Designing an antibody Fv against a Pseudonocardiaceae cupin protein

The target is a cupin domain-containing protein from the bacterial family Pseudonocardiaceae. Its site combines hydrophobic strand residues with loops bearing aromatic, proline and acidic side chains. All structures and binding outcomes described here are computed, and none is measured.

Target sequence: MSNSDSAAGTGPAVWSAVPGEMEWTAYEDPHLPSGENAAQVKILAANVFLARFPPGFSAPAHAHPHDTVYHVTKGRIRFGDEGWFAAGSVRGVSAGHEYGPEEADADVGAEFLLVSSGPIDILWAE

Starting Fv: VH: QVQLVQSGAEVKKPGSSVKVSCKASGYTVTDRFLHWVRQAPGQGLEWMGIINPYKGETYYNQRFKGRVTITADESTSTAYMELSSLRSEDTAVYYCAREAPPFKNLDYWGQGTLVTVSS VL: DIVMTQTPLSLSVTPGQPASISCRSSQSLLDSQNLNDLHWYLQKPGQSPQLLIYKGFFQYSGVPDRFSGSGSGTDFTLKISRVEAEDVGVYYCMQSLEYPWTFGQGTKLEIK

The two are predicted to dock like this:
């Protein structure tokens, strides 16, 4: 659905996505690995991403400008000293709270749904 | 608050070079890809190139045939664009602009630097 | 290079009335995720460009709700539901699907 009918100038009132019909694309950021080691995303909305980390992926400590929830769907993720979150886990973090490093399982990586209370962005620590 | 502050206007002779600076504040220059865009008087916008200021990797618009060099200095939080072998058609306002990942748009722009190339 | 063509190049609007600006690309701007790598900027007189709409229809933070984007593939529209005096300037579309990134020629909006 396009937002051609939106009078408010934001996204459409109703939207949907079929992730199986989308392709993964690299998430490019100066602090993150590129190429085959890159994090990958399917952008469903400004505030809703599916993400995939290749095996052994690591991102430096960071925060998000909005409240953010992870729902892990494959593999597992570790957020610094919070321990591992396996598939099925739901983990939330408040806006501005720094955490990390954010690491994926060494053998299988991870996939997760990311939902935020506003547009997803990364605030790198230091 | 994020800000990109550029160096002042310059008057140059044909055949010379110019180096425009872009100082980032409110964020660390290495945290985002940075682009350079120019605008000739009364004309539209023309993309010049991009730098990954953390890794130093660059890609340039082939229109400039190797005359553009973009660099960054983390210690001063400053990026630079150098344009060599200047011609009168290089007279323009030069902008630095920050990329917002992952949407590949330009969310913050410098105030612009007028470079005038005249005999 | 992807050619971006804007129409009209100049637009004169009575305050409070709607305005519509078109942008056409020489090839589809749909990415592998079926989102369009098309963005809209406003350059107010004497100022640098500012982001209004990204990815065809997402409103950038702080942009008034009267601005909206629509379209897909090769044809895109920026709409202003009620033009205000502060909306005066030149509007540009930009594609970021492939290098070099390219802009439309601009549409100058004036108040009559």
């Amino acid at each position: 659905m396009s937002n051609s009918d939106s009078a408010a100038g934001t996204g459409p009132a109703v939207w949907s996505a079929v992730p199986g019909e989308m392709e993964w694309t690299a998430y490019e950021d100066p602090h993150l690995p590129s190429g085959e080691n890159a994090a990958q995303v399917k952008i469903l909305a400004a505030n809703v991403f599916l993400a995939r980390f290749p095996p052994g992926f690591s991102a430096p400590a960071h925060a998000h400008p909005h409240d953010t929830v992870y729902h892990v769907t494959k593999g597992r993720i570790r957020f610094g000293d919070e321990g591992w979150f396996a598939a099925g886990s739901v983990r939330g973090v408040s806006a501005g709270h720094e955490y990390g490093p954010e690491e994926a399982d060494a053998d299988v990586g991870a996939e997760f749904l990311l939902v935020s209370s506003g547009p997803i962005d990364i605030l790198w620590a230091e | 608050q994020v800000q990109l502050v550029q160096s002042g206007a310059e008057v140059k002779k044909p055949g010379s070079s110019v180096k425009v600076s872009c100082k980032a504040s409110g964020y660390t220059v290495t945290d985002r890809f940075l682009h350079w865009v120019r605008q000739a008087p009364g004309q539209g916008l023309e993309w010049m190139g991009i730098i990954n200021p953390y890794k130093g990797e660059t890609y340039y618009n082939q229109r400039f045939k190797g005359r553009v060099t973009i660099t960054a200095d983390e210690s001063t939080s400053t990026a630079y664009m150098e344009l060599s072998s200047l011609r009168s058609e290089d007279t323009a306002v030069y902008y630095c602009a920050r990329e917002a990942p992952p949407f590949k748009n330009l969310d913050y722009w410098g105030q612009g630097t007028l470079v005038t190339v005249s005999s | 290079d992807i050619v971006m063509t804007q129409t009209p190049l100049s637009l004169s609007v009575t305050p409070g009335q709607p305005a519509s600006i078109s942008c056409r690309s020489s090839q589809s701007l749909l990415d592998s995720q079926n989102l369009n790598d098309l963005h809209w900027y406003l350059q107010k007189p004497g100022q640098s460009p500012q982001l209004l709409i990204y990815k065809g229809f997402f409103q950038y933070s702080g942009v008034p709700d009267r601005f909206s984007g629509s379209g897909s593939g090769t044809d895109f529209t920026l709409k202003i539901s009620r033009v205000e005096a502060e909306d005066v300037g030149v509007y540009y579309c930009m594609q970021s699907l492939e290098y070099p990134w390219t802009f439309g020629q601009g549409t100058k909006l004036e108040i009559k």

The prefixes H: and L: mark the binder's heavy and light chains, and residues without a prefix belong to the target. Numbering runs sequentially along each chain. Each round makes substitutions in the reference, the best design so far, which is initially the starting Fv.

1. H:T30->V/H:R32->N produces essentially unaltered predicted binding, so the reference stays. In CDR-H1, valine only grazes P30 and H31, as threonine does. Asparagine gives up the arginine's salt bridge with D121 and its hydrogen bond to the I122 backbone. These polar contacts may contribute little overall, or the valine may offset their loss.

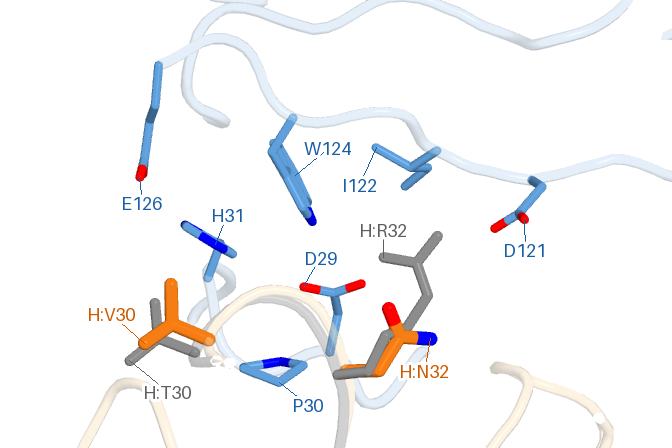
H:R32->N and H:T30->V near P30, H31, D121 and I122, with old side chains gray, new ones orange and target residues blue. These views use one predicted model apiece and draw its polar contacts as dashes; the text follows the consensus of the predictions, so the two can differ.

2. Predicted binding after H:T28->R/H:D31->K is worse than that of the reference, and the pair is dropped. Originally, H:D31 hydrogen-bonds to the target's H31 and rests against W124, while H:T28 just reaches E126. The variant cannot be placed reliably on the target. Added positive charge may suit CDR-H1 poorly, but neither substitution can be singled out.

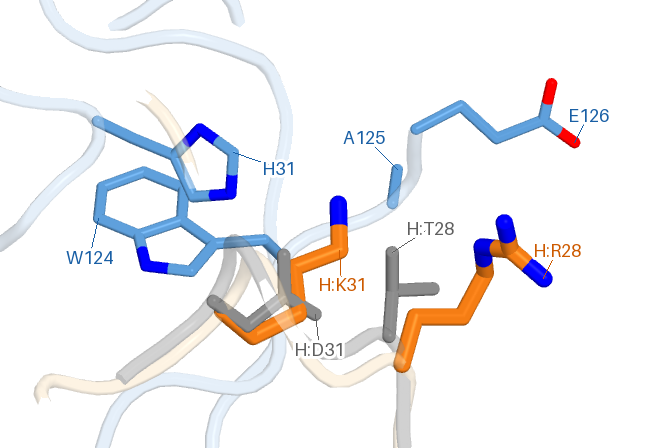
H:D31->K and H:T28->R with target residues H31, W124, A125 and E126.

3. H:T30->S/L:F57->H does essentially nothing to modelled binding, and the reference is unchanged. H:S30 gains a backbone hydrogen bond to H31. In CDR-L2, phenylalanine lies against G11, whereas histidine only brushes G11 and P12. A small gain and a small loss may cancel, or neither may matter much.

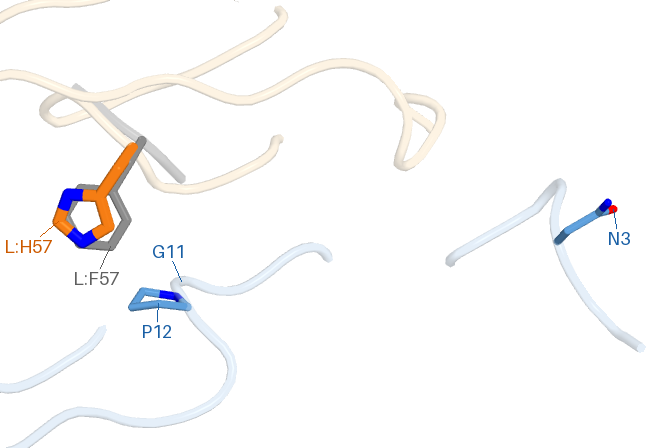
L:F57->H with target residues N3, G11 and P12.

4. With H:T28->S/H:Y54->L, the binder is predicted to bind far more strongly, and this variant becomes the reference. Serine loses the marginal contact with E126, and leucine in CDR-H2 covers P30 and H31 as tyrosine does. Elsewhere, H:P101 gains contact with Y27, while L:Q33 stops packing against I43. These modest differences do not explain so large a gain, and the credit belongs to the pair.

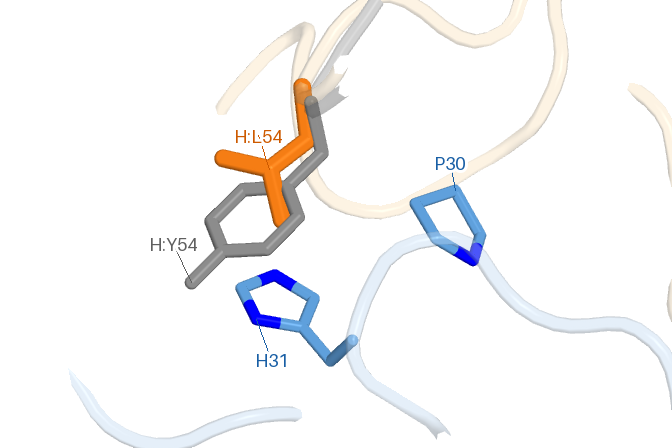
H:Y54->L beside target residues P30 and H31.

5. H:P101->W/H:F103->W produces much weaker predicted binding and is discarded. In CDR-H3, H:W101 extends the proline's Y27 contact to D29, I120, D121 and I122, and hydrogen-bonds to D29. H:W103 meets I43, A46 and F49, like the phenylalanine. However, the binder shifts on the target, forming new hydrogen bonds elsewhere while H:P102 loses I43. The larger rings probably do not fit the original arrangement, so added contacts need not mean a better fit.

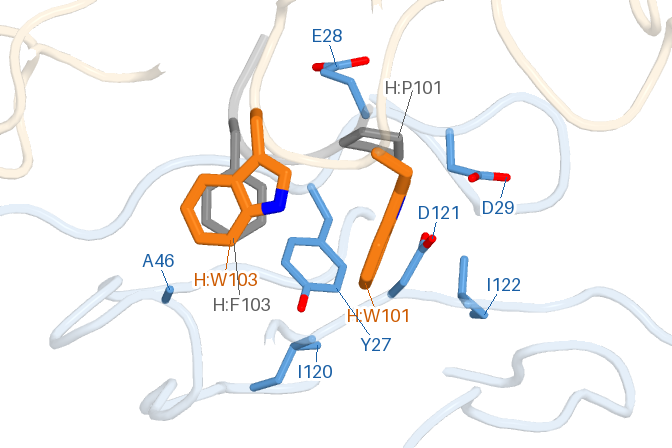
H:P101->W and H:F103->W among target residues including Y27, D29, A46 and I120.

6. Computed binding after H:L54->H/H:P102->A is worse than that of the reference, which is retained. Histidine keeps the contacts with P30 and H31. In CDR-H3, H:P102 sits against Y27, V41, I43 and F49, but alanine reaches only Y27 and F49, and neighbouring H:P101 trades Y27 for D121. Poorer coverage of this hydrophobic patch is a plausible cause, despite new hydrogen bonds from CDR-H1.

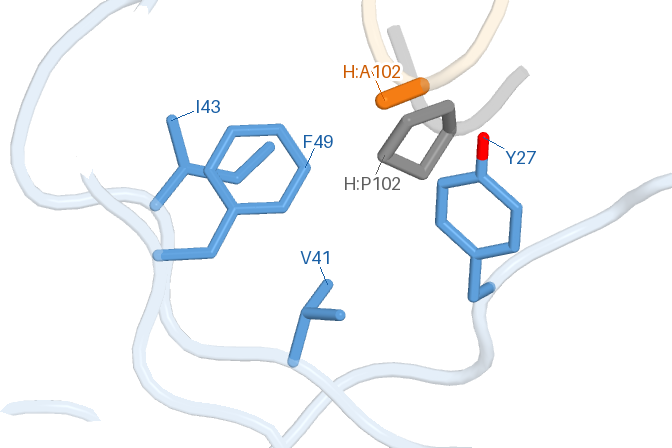
H:P102->A with target residues Y27, V41, I43 and F49.

7. H:L54->Y/L:Q33->N does essentially nothing to predicted binding and is not adopted. Tyrosine again covers P30 and H31. In CDR-L1, asparagine keeps the contact with M22 and the hydrogen bond to the I43 backbone, and replaces packing against T25 with hydrogen bonds to T25 and the E23 backbone. Either these offset a cost of restoring tyrosine, or leucine is not the main source of the gain in round 4.

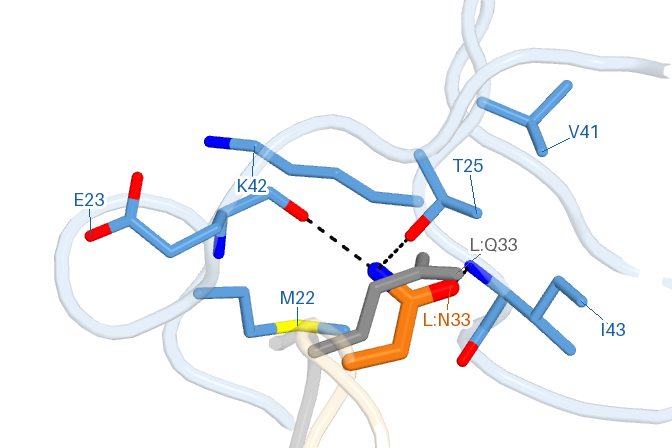
L:Q33->N near target residues M22, E23, T25 and I43.

8. If the binder carries H:A100->R/L:F58->M, it is expected to bind more strongly, and both substitutions enter the reference. H:A100 in CDR-H3 has no stable target contact, whereas the long, positive arginine forms a salt bridge with D121 and hydrogen-bonds to the I120 backbone. In CDR-L2, methionine keeps A46 but loses the phenylalanine's contacts with I43 and A45. Arginine offers an attractive explanation, although its effect is not isolated.

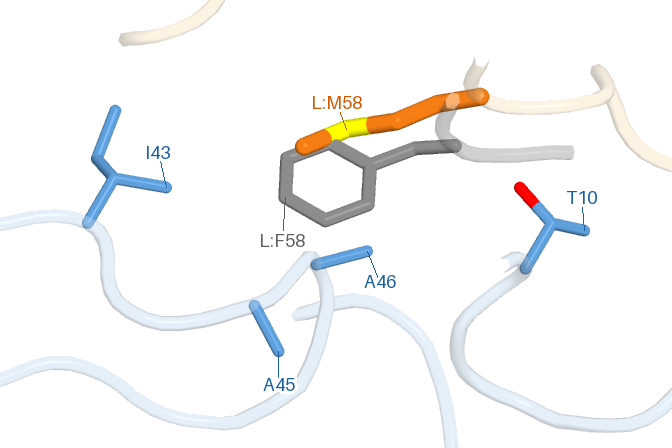
L:F58->M with target residues T10, I43, A45 and A46.

9. H:P101->Y/L:Q59->Y produces far weaker modelled binding, so the reference stands. H:Y101 keeps Y27, adds E28 and hydrogen-bonds to the backbones of A26 and E28, but H:R100 loses its bonds to I120 and D121. In CDR-L2, the new tyrosine contacts N3 in place of T10. As in round 5, an aromatic ring replaces H:P101, suggesting that the compact, rigid proline helps position its neighbours.

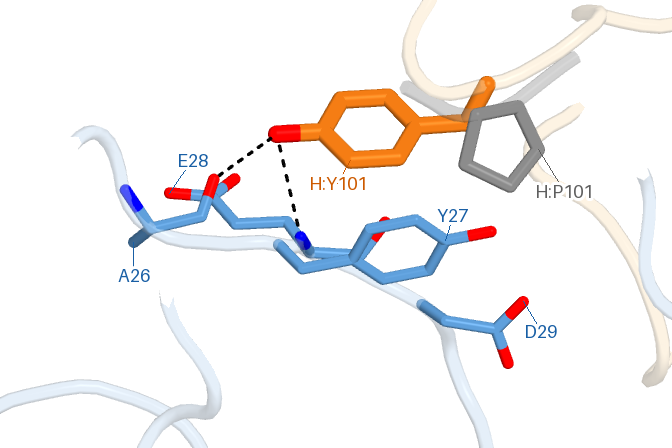
H:P101->Y alongside target residues A26, Y27, E28 and D29.

10. Predicted binding after H:P102->S/L:S61->T is far worse than that of the reference, and neither is kept. Light-chain position 61 makes no lasting target contact with either side chain. H:S102 retains Y27 and F49 but loses I43, and H:R100 again loses its bonds to I120 and D121. A small polar residue probably suits this hydrophobic patch poorly and may also loosen the loop.

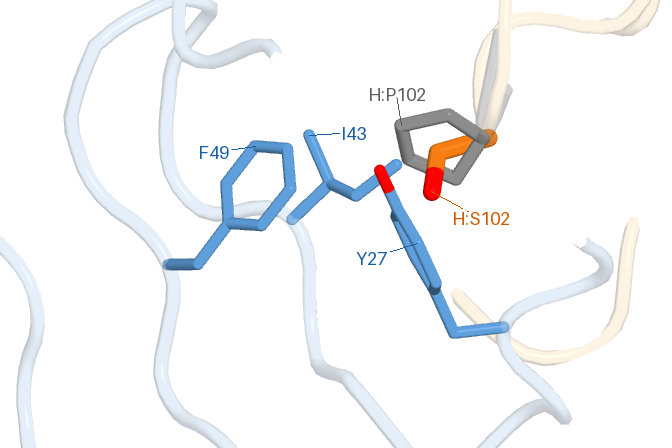
H:P102->S with target residues Y27, I43 and F49.

11. H:N52->S/H:R100->K sharply reduces computed binding relative to the reference and is set aside. In CDR-H2, asparagine rests on P30, which the shorter serine scarcely reaches. Lysine preserves both the D121 salt bridge and the hydrogen bond to the I120 backbone. Lost P30 packing or lysine's different geometry could contribute, but the contacts do not account for the size of the drop.

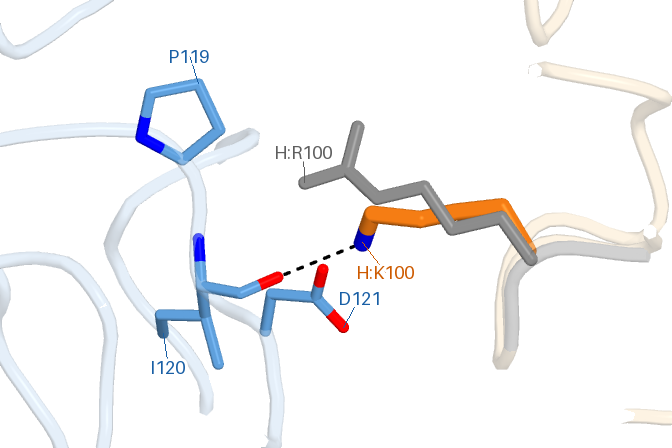
H:R100->K beside target residues P119, I120 and D121.

12. With H:D31->N/L:L35->V, the binder is predicted to bind less strongly, so the reference remains. Asparagine keeps the aspartate's contacts with H31 and W124 while removing a negative charge near E126, which looks harmless. In CDR-L1, however, valine loses the leucine's contact with I43. H:R100 also loses its salt bridge, and L:M58 leaves A46. The shorter hydrophobic side chain is a reasonable suspect, though it is not tested alone.

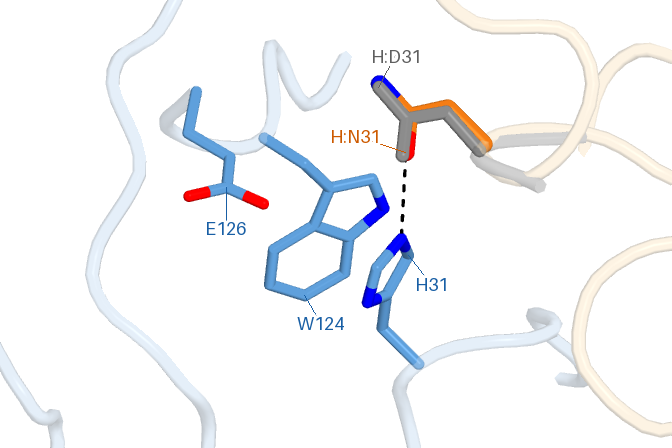
H:D31->N with target residues H31, W124 and E126.

13. H:T30->I/L:N34->G produces tighter predicted binding, and the variant becomes the reference. Isoleucine, like threonine, only skims P30 and H31. Position 34 in CDR-L1 has no steady target contact before or after, and L:M58 loses A46. The contacts do not explain the improvement. Glycine might let its loop adopt a more favorable shape, but that is conjecture.

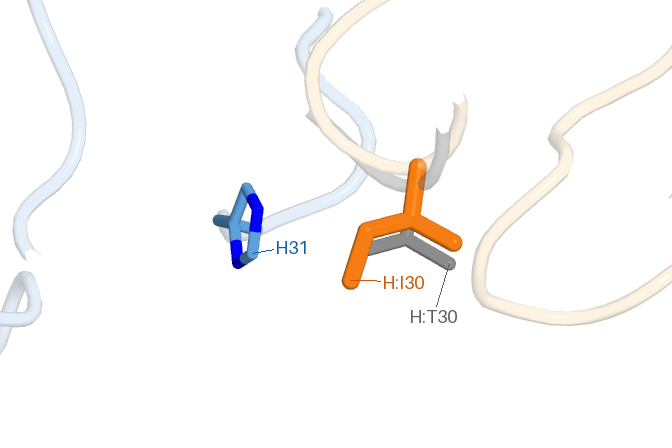
H:T30->I beside target residue H31.

14. Modelled binding after H:F33->N/H:K55->D is far worse than that of the reference, and the pair is rejected. H:F33 in CDR-H1 lies across E28, D29 and P30, while H:K55 in CDR-H2 lightly touches P30 and L32. No reliable bound arrangement emerges for the variant. Removing a broad aromatic surface and adding negative charge near an acidic loop could each be harmful.

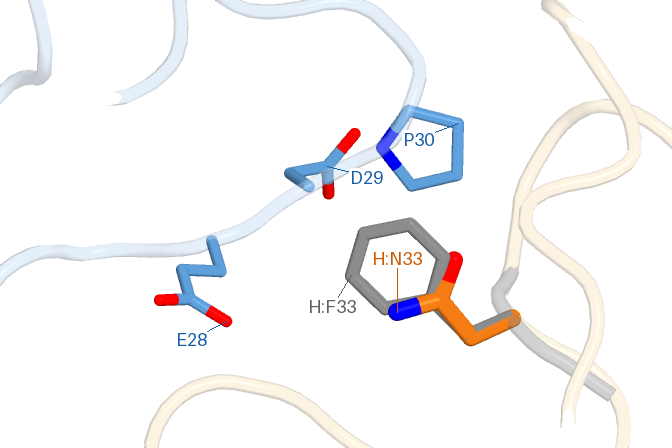
H:F33->N with target residues E28, D29 and P30.

15. H:L54->I/H:F103->Y does essentially nothing to predicted binding and is not carried forward. Isoleucine still covers P30 and H31, and tyrosine still meets I43 and F49. H:R100 loses its contacts with D121, while H:P53 gains P30, L:F57 gains S4 and L:M58 regains A46. These conservative substitutions appear tolerated, with the new packing perhaps balancing the lost salt bridge.

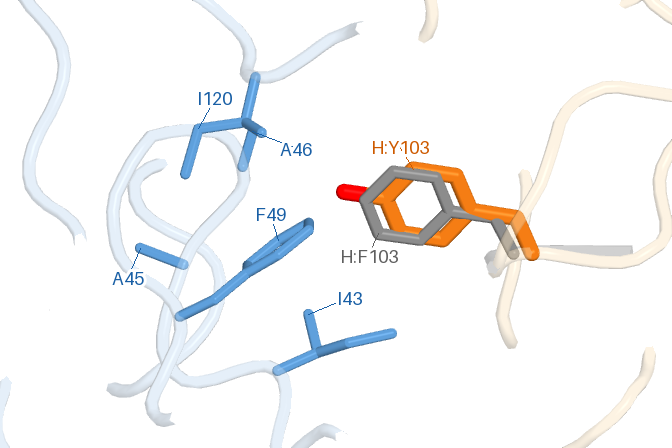
H:F103->Y among target residues I43, A45, A46, F49 and I120.

The best design is the reference from round 13, which is predicted to bind far better than the starting Fv and has a confidently modelled interface. It carries H:T28->S/H:T30->I/H:Y54->L/H:A100->R/L:N34->G/L:F58->M.

Final Fv: VH: QVQLVQSGAEVKKPGSSVKVSCKASGYSVIDRFLHWVRQAPGQGLEWMGIINPLKGETYYNQRFKGRVTITADESTSTAYMELSSLRSEDTAVYYCARERPPFKNLDYWGQGTLVTVSS VL: DIVMTQTPLSLSVTPGQPASISCRSSQSLLDSQGLNDLHWYLQKPGQSPQLLIYKGFMQYSGVPDRFSGSGSGTDFTLKISRVEAEDVGVYYCMQSLEYPWTFGQGTKLEIK

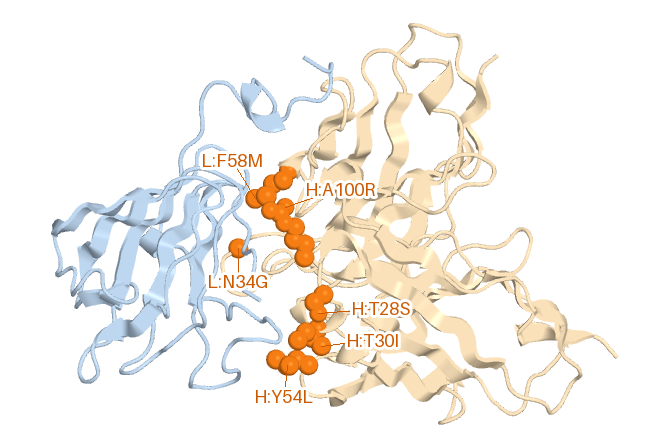
The whole final complex, with the target pale blue, the binder pale orange and the side chains that differ from the start as orange spheres.

The predictions favor a binder that covers the hydrophobic patch of Y27, V41, I43 and F49 with a compact CDR-H3: prolines at H:101 and H:102, and phenylalanine or tyrosine at H:103. Beside them, they favor arginine at H:100, facing I120 and D121, although its salt bridge is not indispensable. CDR-L1 completes this surface with leucine at L:35 against I43, an amide at L:33 bonding to the I43 backbone, and the backbone of L:S32 paired with that of E23.

Along the target loop from E28 to H31, the favored designs keep aromatic H:F33, H:N52 against P30 and hydrogen-bonding H:D31. Leucine, isoleucine and tyrosine all appear acceptable at H:54. The predictions argue against bulky aromatics at H:101, smaller residues at H:102, shortened side chains facing P30 or I43, and charge reversals at H:31 or H:55. Because every substitution is tested with a partner, these preferences for individual positions remain inferences.